# Sequence changes in a minibinder against an HxlR family regulator

The target was an HxlR family transcriptional regulator from Paenibacillus durus, or possibly one domain of it. Its site was largely helical, mixing nonpolar side chains, glycines and polar residues.

Target sequence: MKEMIILDSPTRIEECVASVNKVMFIFGGKWSLLVFGQLLNGPQRFNELRRNVGGISTKSLSDILRHFEENEIVSRVVYPTVPVSVEYSLTDKGRDLQSVLMEMGQWGGRWEN

Starting binder, 88 residues: MTPTDEDWERLRRAFRRLSPEEQREVLRYYRPGEEFVEDLIREAREANPTPEQRENVLATGRMYLFLYLLRAILIVLAERARRERRRQ

Predicted structure:
Amino acid sequence: MKEMIILDSPTRIEECVASVNKVMFIFGGKWSLLVFGQLLNGPQRFNELRRNVGGISTKSLSDILRHFEENEIVSRVVYPTVPVSVEYSLTDKGRDLQSVLMEMGQWGGRWEN
Amino acid sequence: MTPTDEDWERLRRAFRRLSPEEQREVLRYYRPGEEFVEDLIREAREANPTPEQRENVLATGRMYLFLYLLRAILIVLAERARRERRRQ
């Protein structure tokens, strides 16, 4: 993104605050970005994810995954194997959120996706 | 997914342009982010992480701190703009 943010407009500043607040709401649990980062590597089962994140409790991981599902960042994928296997994976919205985080890291990012 | 040195310098420049009163308000809004990250790092260390897990926790902490500082600066800038609008 090469677009310059003009911070002398009150409406523009307030839009930026709202955008950052939405991102921080999605990642409101302290483990949330770590869980998100693991899912960028591909779909994982619950116990794989818990192990790969390291140090996270079962309750915290469950709460984060439920929060991500409710916000359409993650989907539970059920494979019709015997026995049935369940994996968590990023949705298209979840993958777009990575781009937004990178834009915010570059200071000029805007939450418009 | 870690902010670059240039990203941090942009935030520092924005902070330095603020008045001393505004700078104090930014730091007040920022303090909960420091506490949040300290809690994450402490909890992760207690789990005896691998070197890779530890690196991931530190990178995550840096990103959270960046987001909290960015948010703090934007909130203070929004309040400044509201004050200036009221005086017109």
């Amino acid at each position: 993104m090469k677009e310059m943010i003009i911070l002398d407009s009150p409406t523009r500043i307030e839009e930026c605050v709202a955008s950052v607040n939405k991102v921080m709401f999605i990642f409101g649990g302290k483990w949330s970005l770590l869980v998100f980062g693991q899912l960028l590597n591909g779909p994982q089962r619950f116990n794989e994810l818990r192990r790969n994140v390291g140090g996270i409790s079962t309750k915290s991981l469950s709460d984060i995954l439920r929060h991500f599902e409710e916000n359409e960042i993650v989907s539970r994928v059920v494979y019709p194997t015997v026995p049935v296997s369940v994996e968590y994976s990023l949705t298209d919205k979840g993958r777009d959120l990575q781009s937004v985080l990178m834009e915010m890291g570059q200071w000029g990012g805007r939450w418009e996706n | 997914m870690t902010p670059t040195d240039e990203d941090w310098e942009r935030l520092r420049r924005a902070f330095r342009r603020l008045s001393p009163e505004e700078q104090r308000e930014v730091l007040r809004y920022y303090r909960p982010g420091e506490e949040f990250v300290e809690d994450l790092i402490r909890e992760a260390r207690e789990a005896n992480p691998t070197p890779e897990q530890r690196e991931n926790v530190l990178a995550t902490g840096r990103m959270y701190l960046f987001l909290y500082l960015l948010r703090a600066i934007l909130i203070v800038l929004a309040e400044r703009a509201r004050r200036e609008r009221r005086r017109q």

All structures and outcomes here were predicted rather than measured, and real binding may differ. Every change was made to the binder, and each variant was compared with the current lead, initially the starting design.

## 1. L67->I/R71->I

With L67->I/R71->I, binding was expected to decrease sharply. In binder helix 3, L67 had touched target M104, while R71 lay against target V20 and M24 and hydrogen-bonded to N21. Isoleucine cannot form that bond, but no reliable pose emerged to show what was lost.

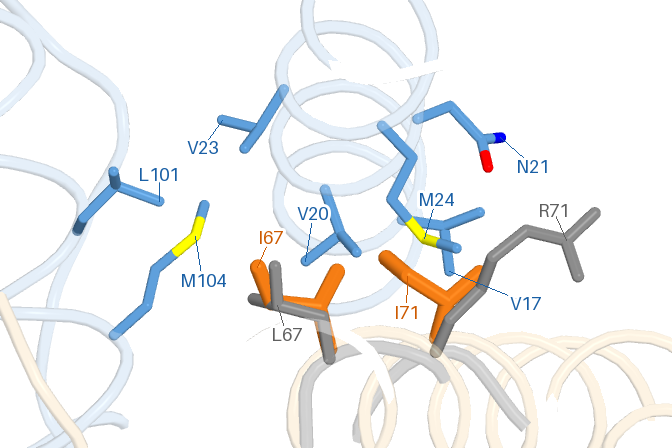
L67->I/R71->I laid onto the earlier pose near target V20, N21, M24 and M104, with old side chains gray, new ones orange and target residues blue. Throughout, dashed lines are the polar contacts of just the one model drawn; the text counts only contacts that most of the models share.

## 2. R71->M/L74->P

Swapped into the current lead, R71->M/L74->P severely impaired predicted binding. The binder could not be placed confidently. Methionine lacks arginine's polar tip for target N21, and proline, replacing a leucine against target C16, probably distorted helix 3.

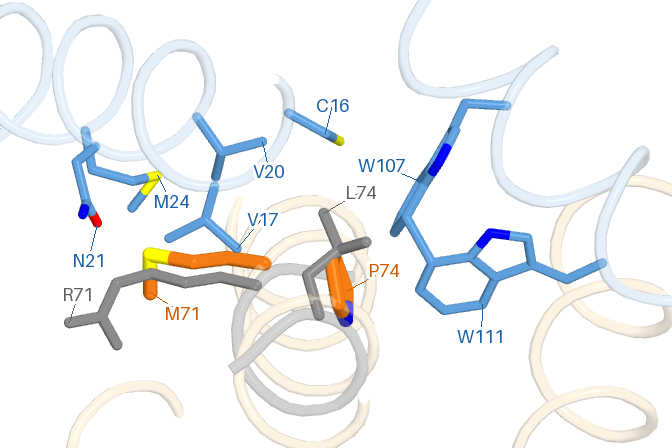
R71->M/L74->P near target C16, V20, N21 and M24.

## 3. L70->Q/R82->T

Per the model, binding after L70->Q/R82->T moved downward. Binder position 70 kept target W107 but traded V20 for M104, hydrogen-bonding to its backbone. Threonine gave up the salt bridge to target E14. Either loss could have been responsible.

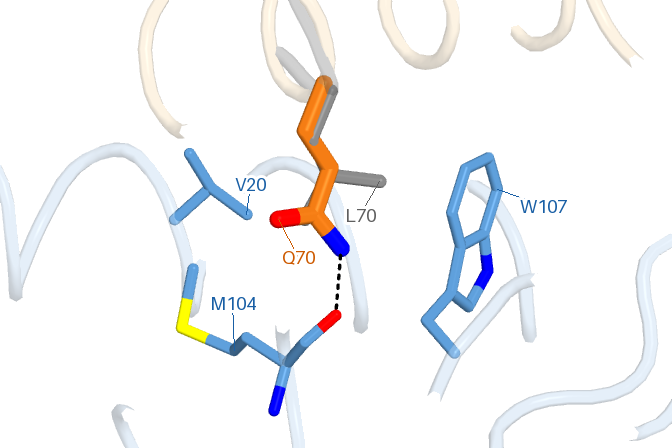
L70->Q near target V20, M104 and W107.

## 4. P3->V/A14->E

The predicted effect of P3->V/A14->E on binding was roughly neutral, and the current lead stayed. Binder P3 had only grazed target G105, and neither A14 nor the replacements made stable target contacts, suggesting that both positions were peripheral.

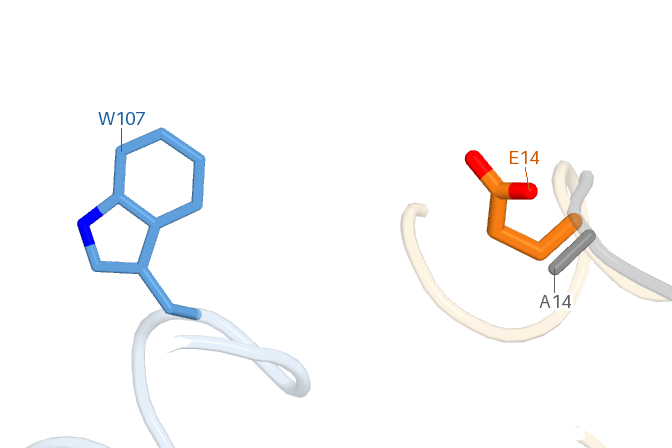
A14->E shown with target W107.

## 5. D7->E/T60->I

For D7->E/T60->I, a large decrease in binding was expected. Binder position 7 still met target G105 and Q106, and position 60 still met target L33 and L34. The contacts did not explain the drop.

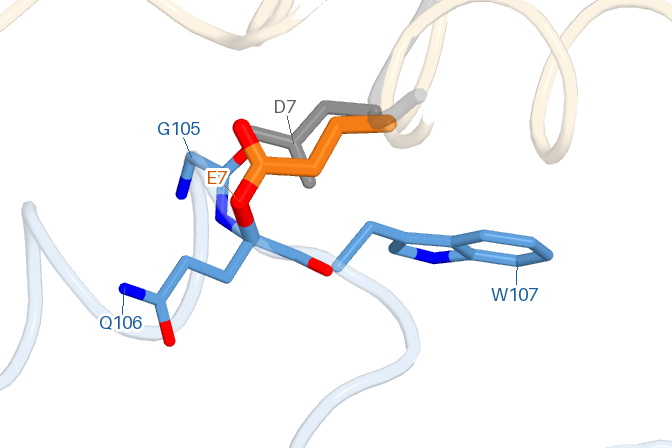
D7->E near target G105, Q106 and W107.

## 6. E43->N/R71->F

Introducing E43->N/R71->F greatly weakened modelled binding, leaving no dependable pose. Binder E43 had formed a salt bridge with target K30 and a hydrogen bond to W31. Asparagine lacks the charge for that bridge, and phenylalanine cannot reproduce arginine's bond to target N21.

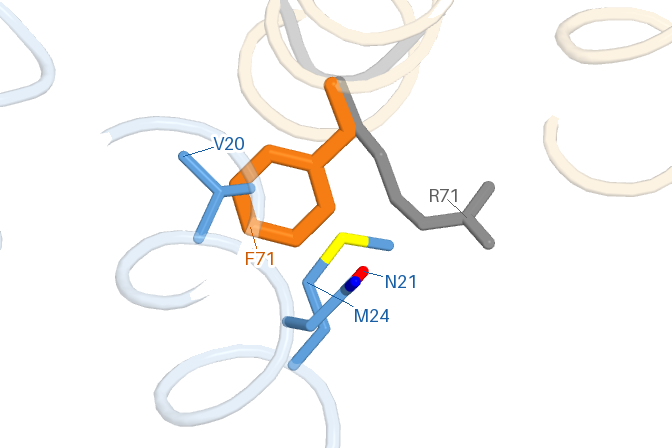
R71->F laid onto the earlier pose beside target V20, N21 and M24.

## 7. D7->N/F66->R

Computed binding after D7->N/F66->R barely moved, so the current lead was retained. Binder R66 kept target G105, added G108 and paired with acidic E112. The pose shifted, however: binder N7 moved to target I5, and binder M63 left target L101. Gains and losses may have cancelled.

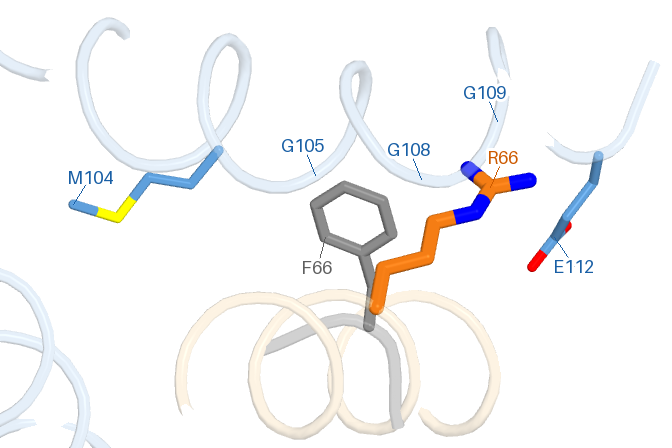
F66->R near target G105, G108 and E112.

## 8. E43->D/L74->I

The effect of E43->D/L74->I was a reduction in predicted binding. The shorter aspartate kept the bridge to target K30 but lost the hydrogen bond to W31. Isoleucine reached target V17 as well as C16, while binder L70 lost target V20. Even these conservative changes apparently disturbed the fit.

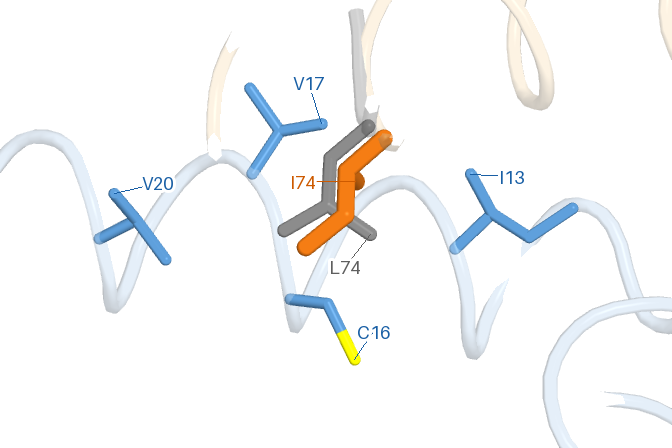
L74->I near target I13, C16, V17 and V20.

## 9. R10->T/Y68->L

With R10->T/Y68->L, binding was expected to fall far below that of the current lead. Binder R10 had only brushed target Q106, whereas Y68 rested on target M24. Removing an aromatic ring from that methionine may have mattered, but the variant's pose was too uncertain to tell.

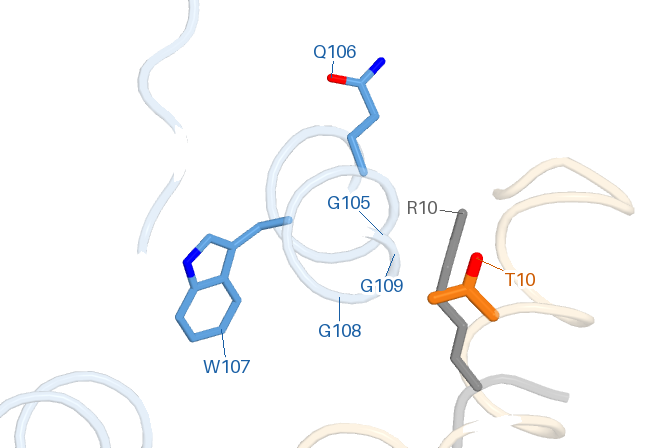
R10->T near target residues G105 to G109.

## 10. M1->L/A78->L

Swapping in M1->L/A78->L boosted predicted binding, and this variant became the current lead. Binder position 1 moved from target F36 to L101. Where alanine had touched only target I13, the larger L78 also reached P10 and E14, plausibly filling spare space. Neither change was tested alone.

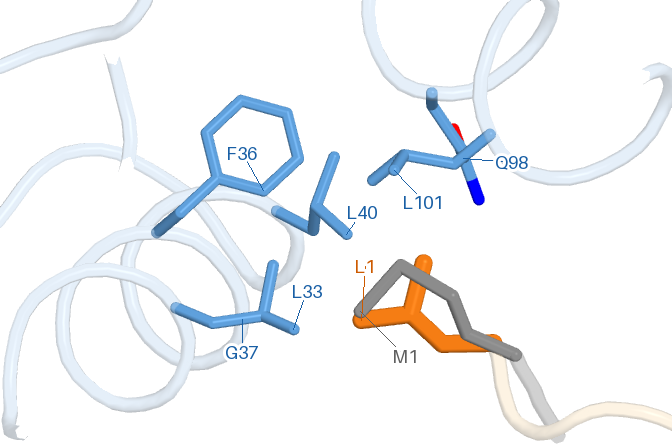
M1->L near target F36, L40 and L101.

## 11. R17->A/Y64->M

Modelled binding moved downward after R17->A/Y64->M. Binder Y64 had hydrogen-bonded to the backbone of target F27, G29 and L33. Methionine, lacking both ring and hydroxyl, merely skimmed target K30 and L33. Alanine also lost arginine's contact with target E112.

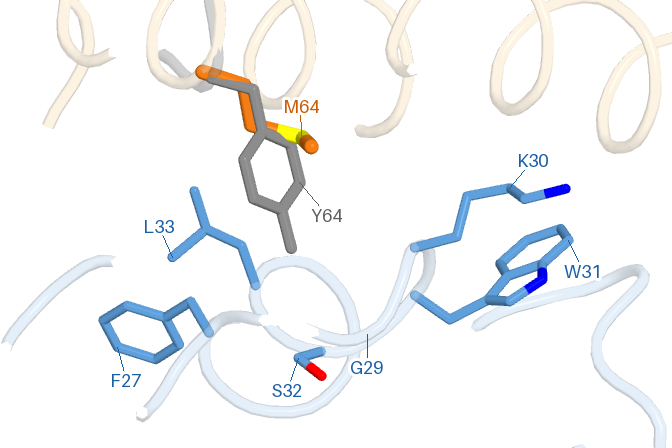
Y64->M near target F27, G29, K30 and L33.

## 12. D7->N/E43->K

Judged against the current lead, D7->N/E43->K reduced predicted binding. Asparagine gained a backbone hydrogen bond at target G105, but lysine lost the salt bridge to target K30 and scarcely reached W31, consistent with repulsion between like charges.

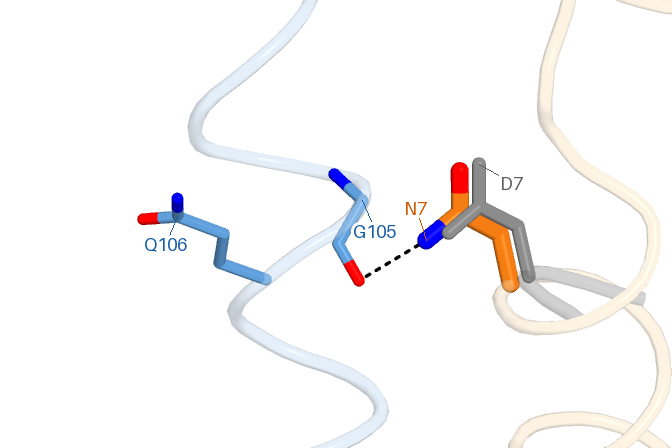
D7->N beside target G105 and Q106.

## 13. D7->S/E43->W

Binding was expected to decrease with D7->S/E43->W. Serine bonded to the target backbone from G105 to W107, and tryptophan lay against target K30, W31 and G55. These gains may not have offset the lost K30 salt bridge and the packing lost by binder F36, M63 and Y64.

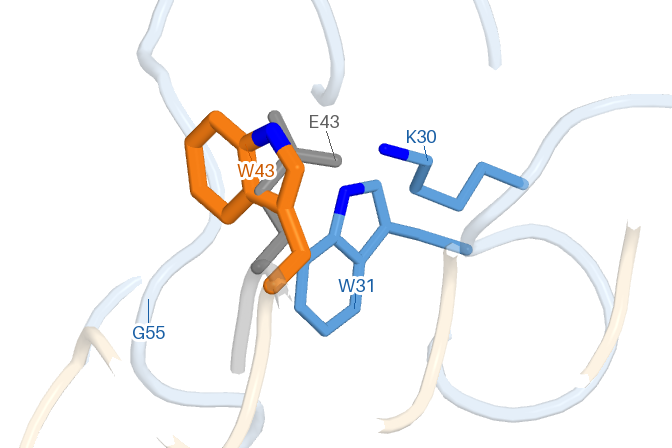
E43->W near target K30, W31 and G55.

## 14. D7->E/R85->E

Introducing D7->E/R85->E strengthened predicted binding, and both changes joined L1 and L78 in the current lead. Binder E7 stayed on target G105, E85 largely withdrew from target P10, and binder L1 gained target F36. These small shifts did not clearly explain the gain. Because D7->E was tolerated here, T60->I became the likelier liability in variant 5, although the backgrounds differed.

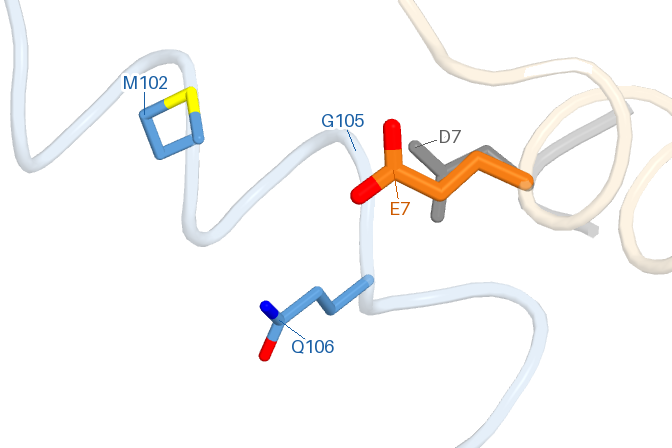
D7->E near target M102, G105 and Q106.

## 15. Y64->M/L77->F

Per the model, binding declined after Y64->M/L77->F. Phenylalanine reached target L7 where leucine had only grazed I13. Methionine kept target L33 but lost all of tyrosine's backbone hydrogen bonds. Together with variant 11, this suggested that those bonds helped anchor the binder.

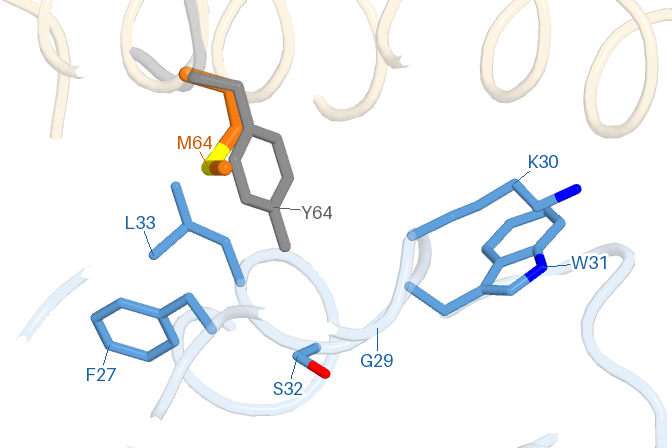
Y64->M near target F27 and residues G29 to L33.

## 16. E7->Q/R17->M

The computed effect of E7->Q/R17->M on binding was about neutral, and neither change was kept. Glutamine exchanged contact with target G105 for backbone hydrogen bonds at L101, M102 and M104. Methionine lost arginine's bond to the target E112 backbone, perhaps offsetting that gain.

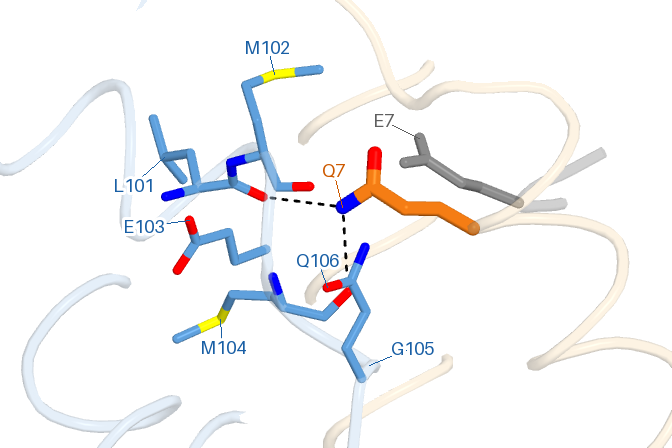
E7->Q near target residues L101 to Q106.

## 17. D39->G/L74->E

With D39->G/L74->E, binding was expected to drop steeply, and no trustworthy pose was found. Binder D39 had hardly touched target K30, while L74 sat against target C16 and W107. A charge in that nonpolar patch was probably costly, and glycine may have loosened binder helix 2.

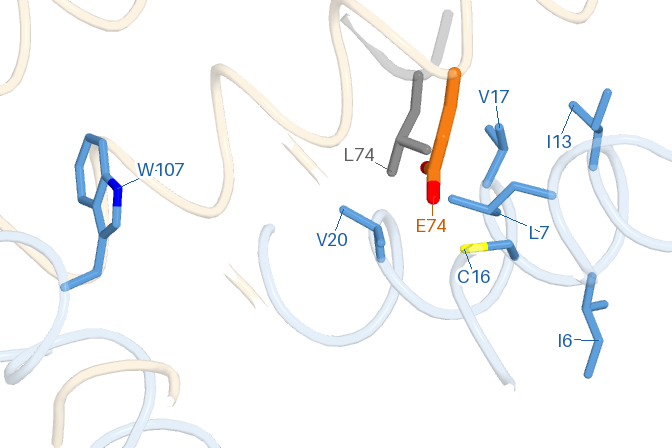
L74->E near target C16, V17, V20 and W107.

## 18. E7->H/E43->G

Placed in the current lead, E7->H/E43->G greatly impaired predicted binding. Histidine kept target G105 and hydrogen-bonded to Q106. Glycine, however, lost the bridge to target K30 and most contact with W31, and its flexibility may have weakened the helix.

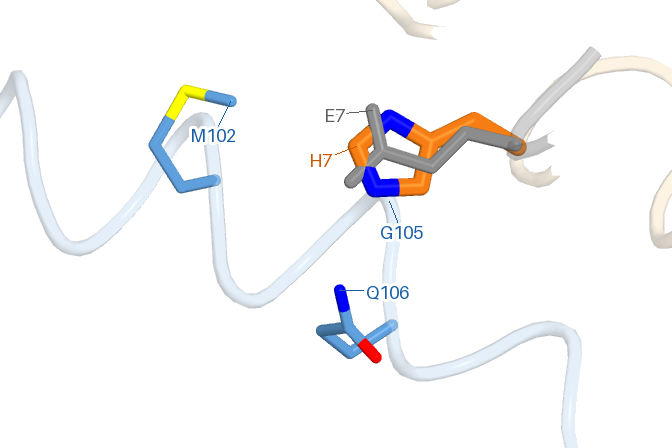
E7->H near target M102, G105 and Q106.

## Final design and target preferences

Variant 14 was the best overall, with a confidently modelled interface and better predicted binding than the start. It carried M1->L/D7->E/A78->L/R85->E.

Final sequence: LTPTDEEWERLRRAFRRLSPEEQREVLRYYRPGEEFVEDLIREAREANPTPEQRENVLATGRMYLFLYLLRAILIVLLERARREERRQ

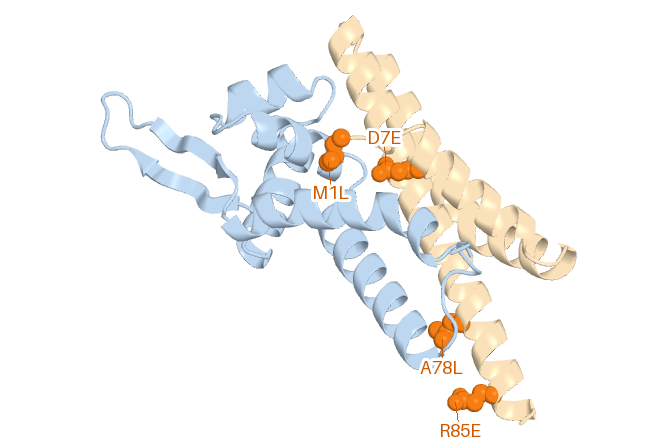
The final complex, with the target pale blue, the binder pale orange and side chains differing from the start as orange spheres.

The predictions favored a mostly nonpolar face on binder helix 3: L67 and Y68 against target M24, L70 and L74 against target V20, C16 and W107, and L78 beside target P10 and I13. They also favored specific polar partners: binder Y64 for the target backbone around F27 to L33, binder R71 for target N21, and a glutamate at binder position 43 for target K30. Binder T60 on target L33 and L34, and binder R82 opposite target E14, also appeared worth keeping, whereas positions 3, 7 and 14 seemed more permissive.

Because changes came in pairs, these assignments remained inferences. The predictions argued against proline or glycine in the contacting helices, polar side chains at binder positions 70 and 74, and replacing binder E43, Y64 or R71, even when the variant gained other contacts.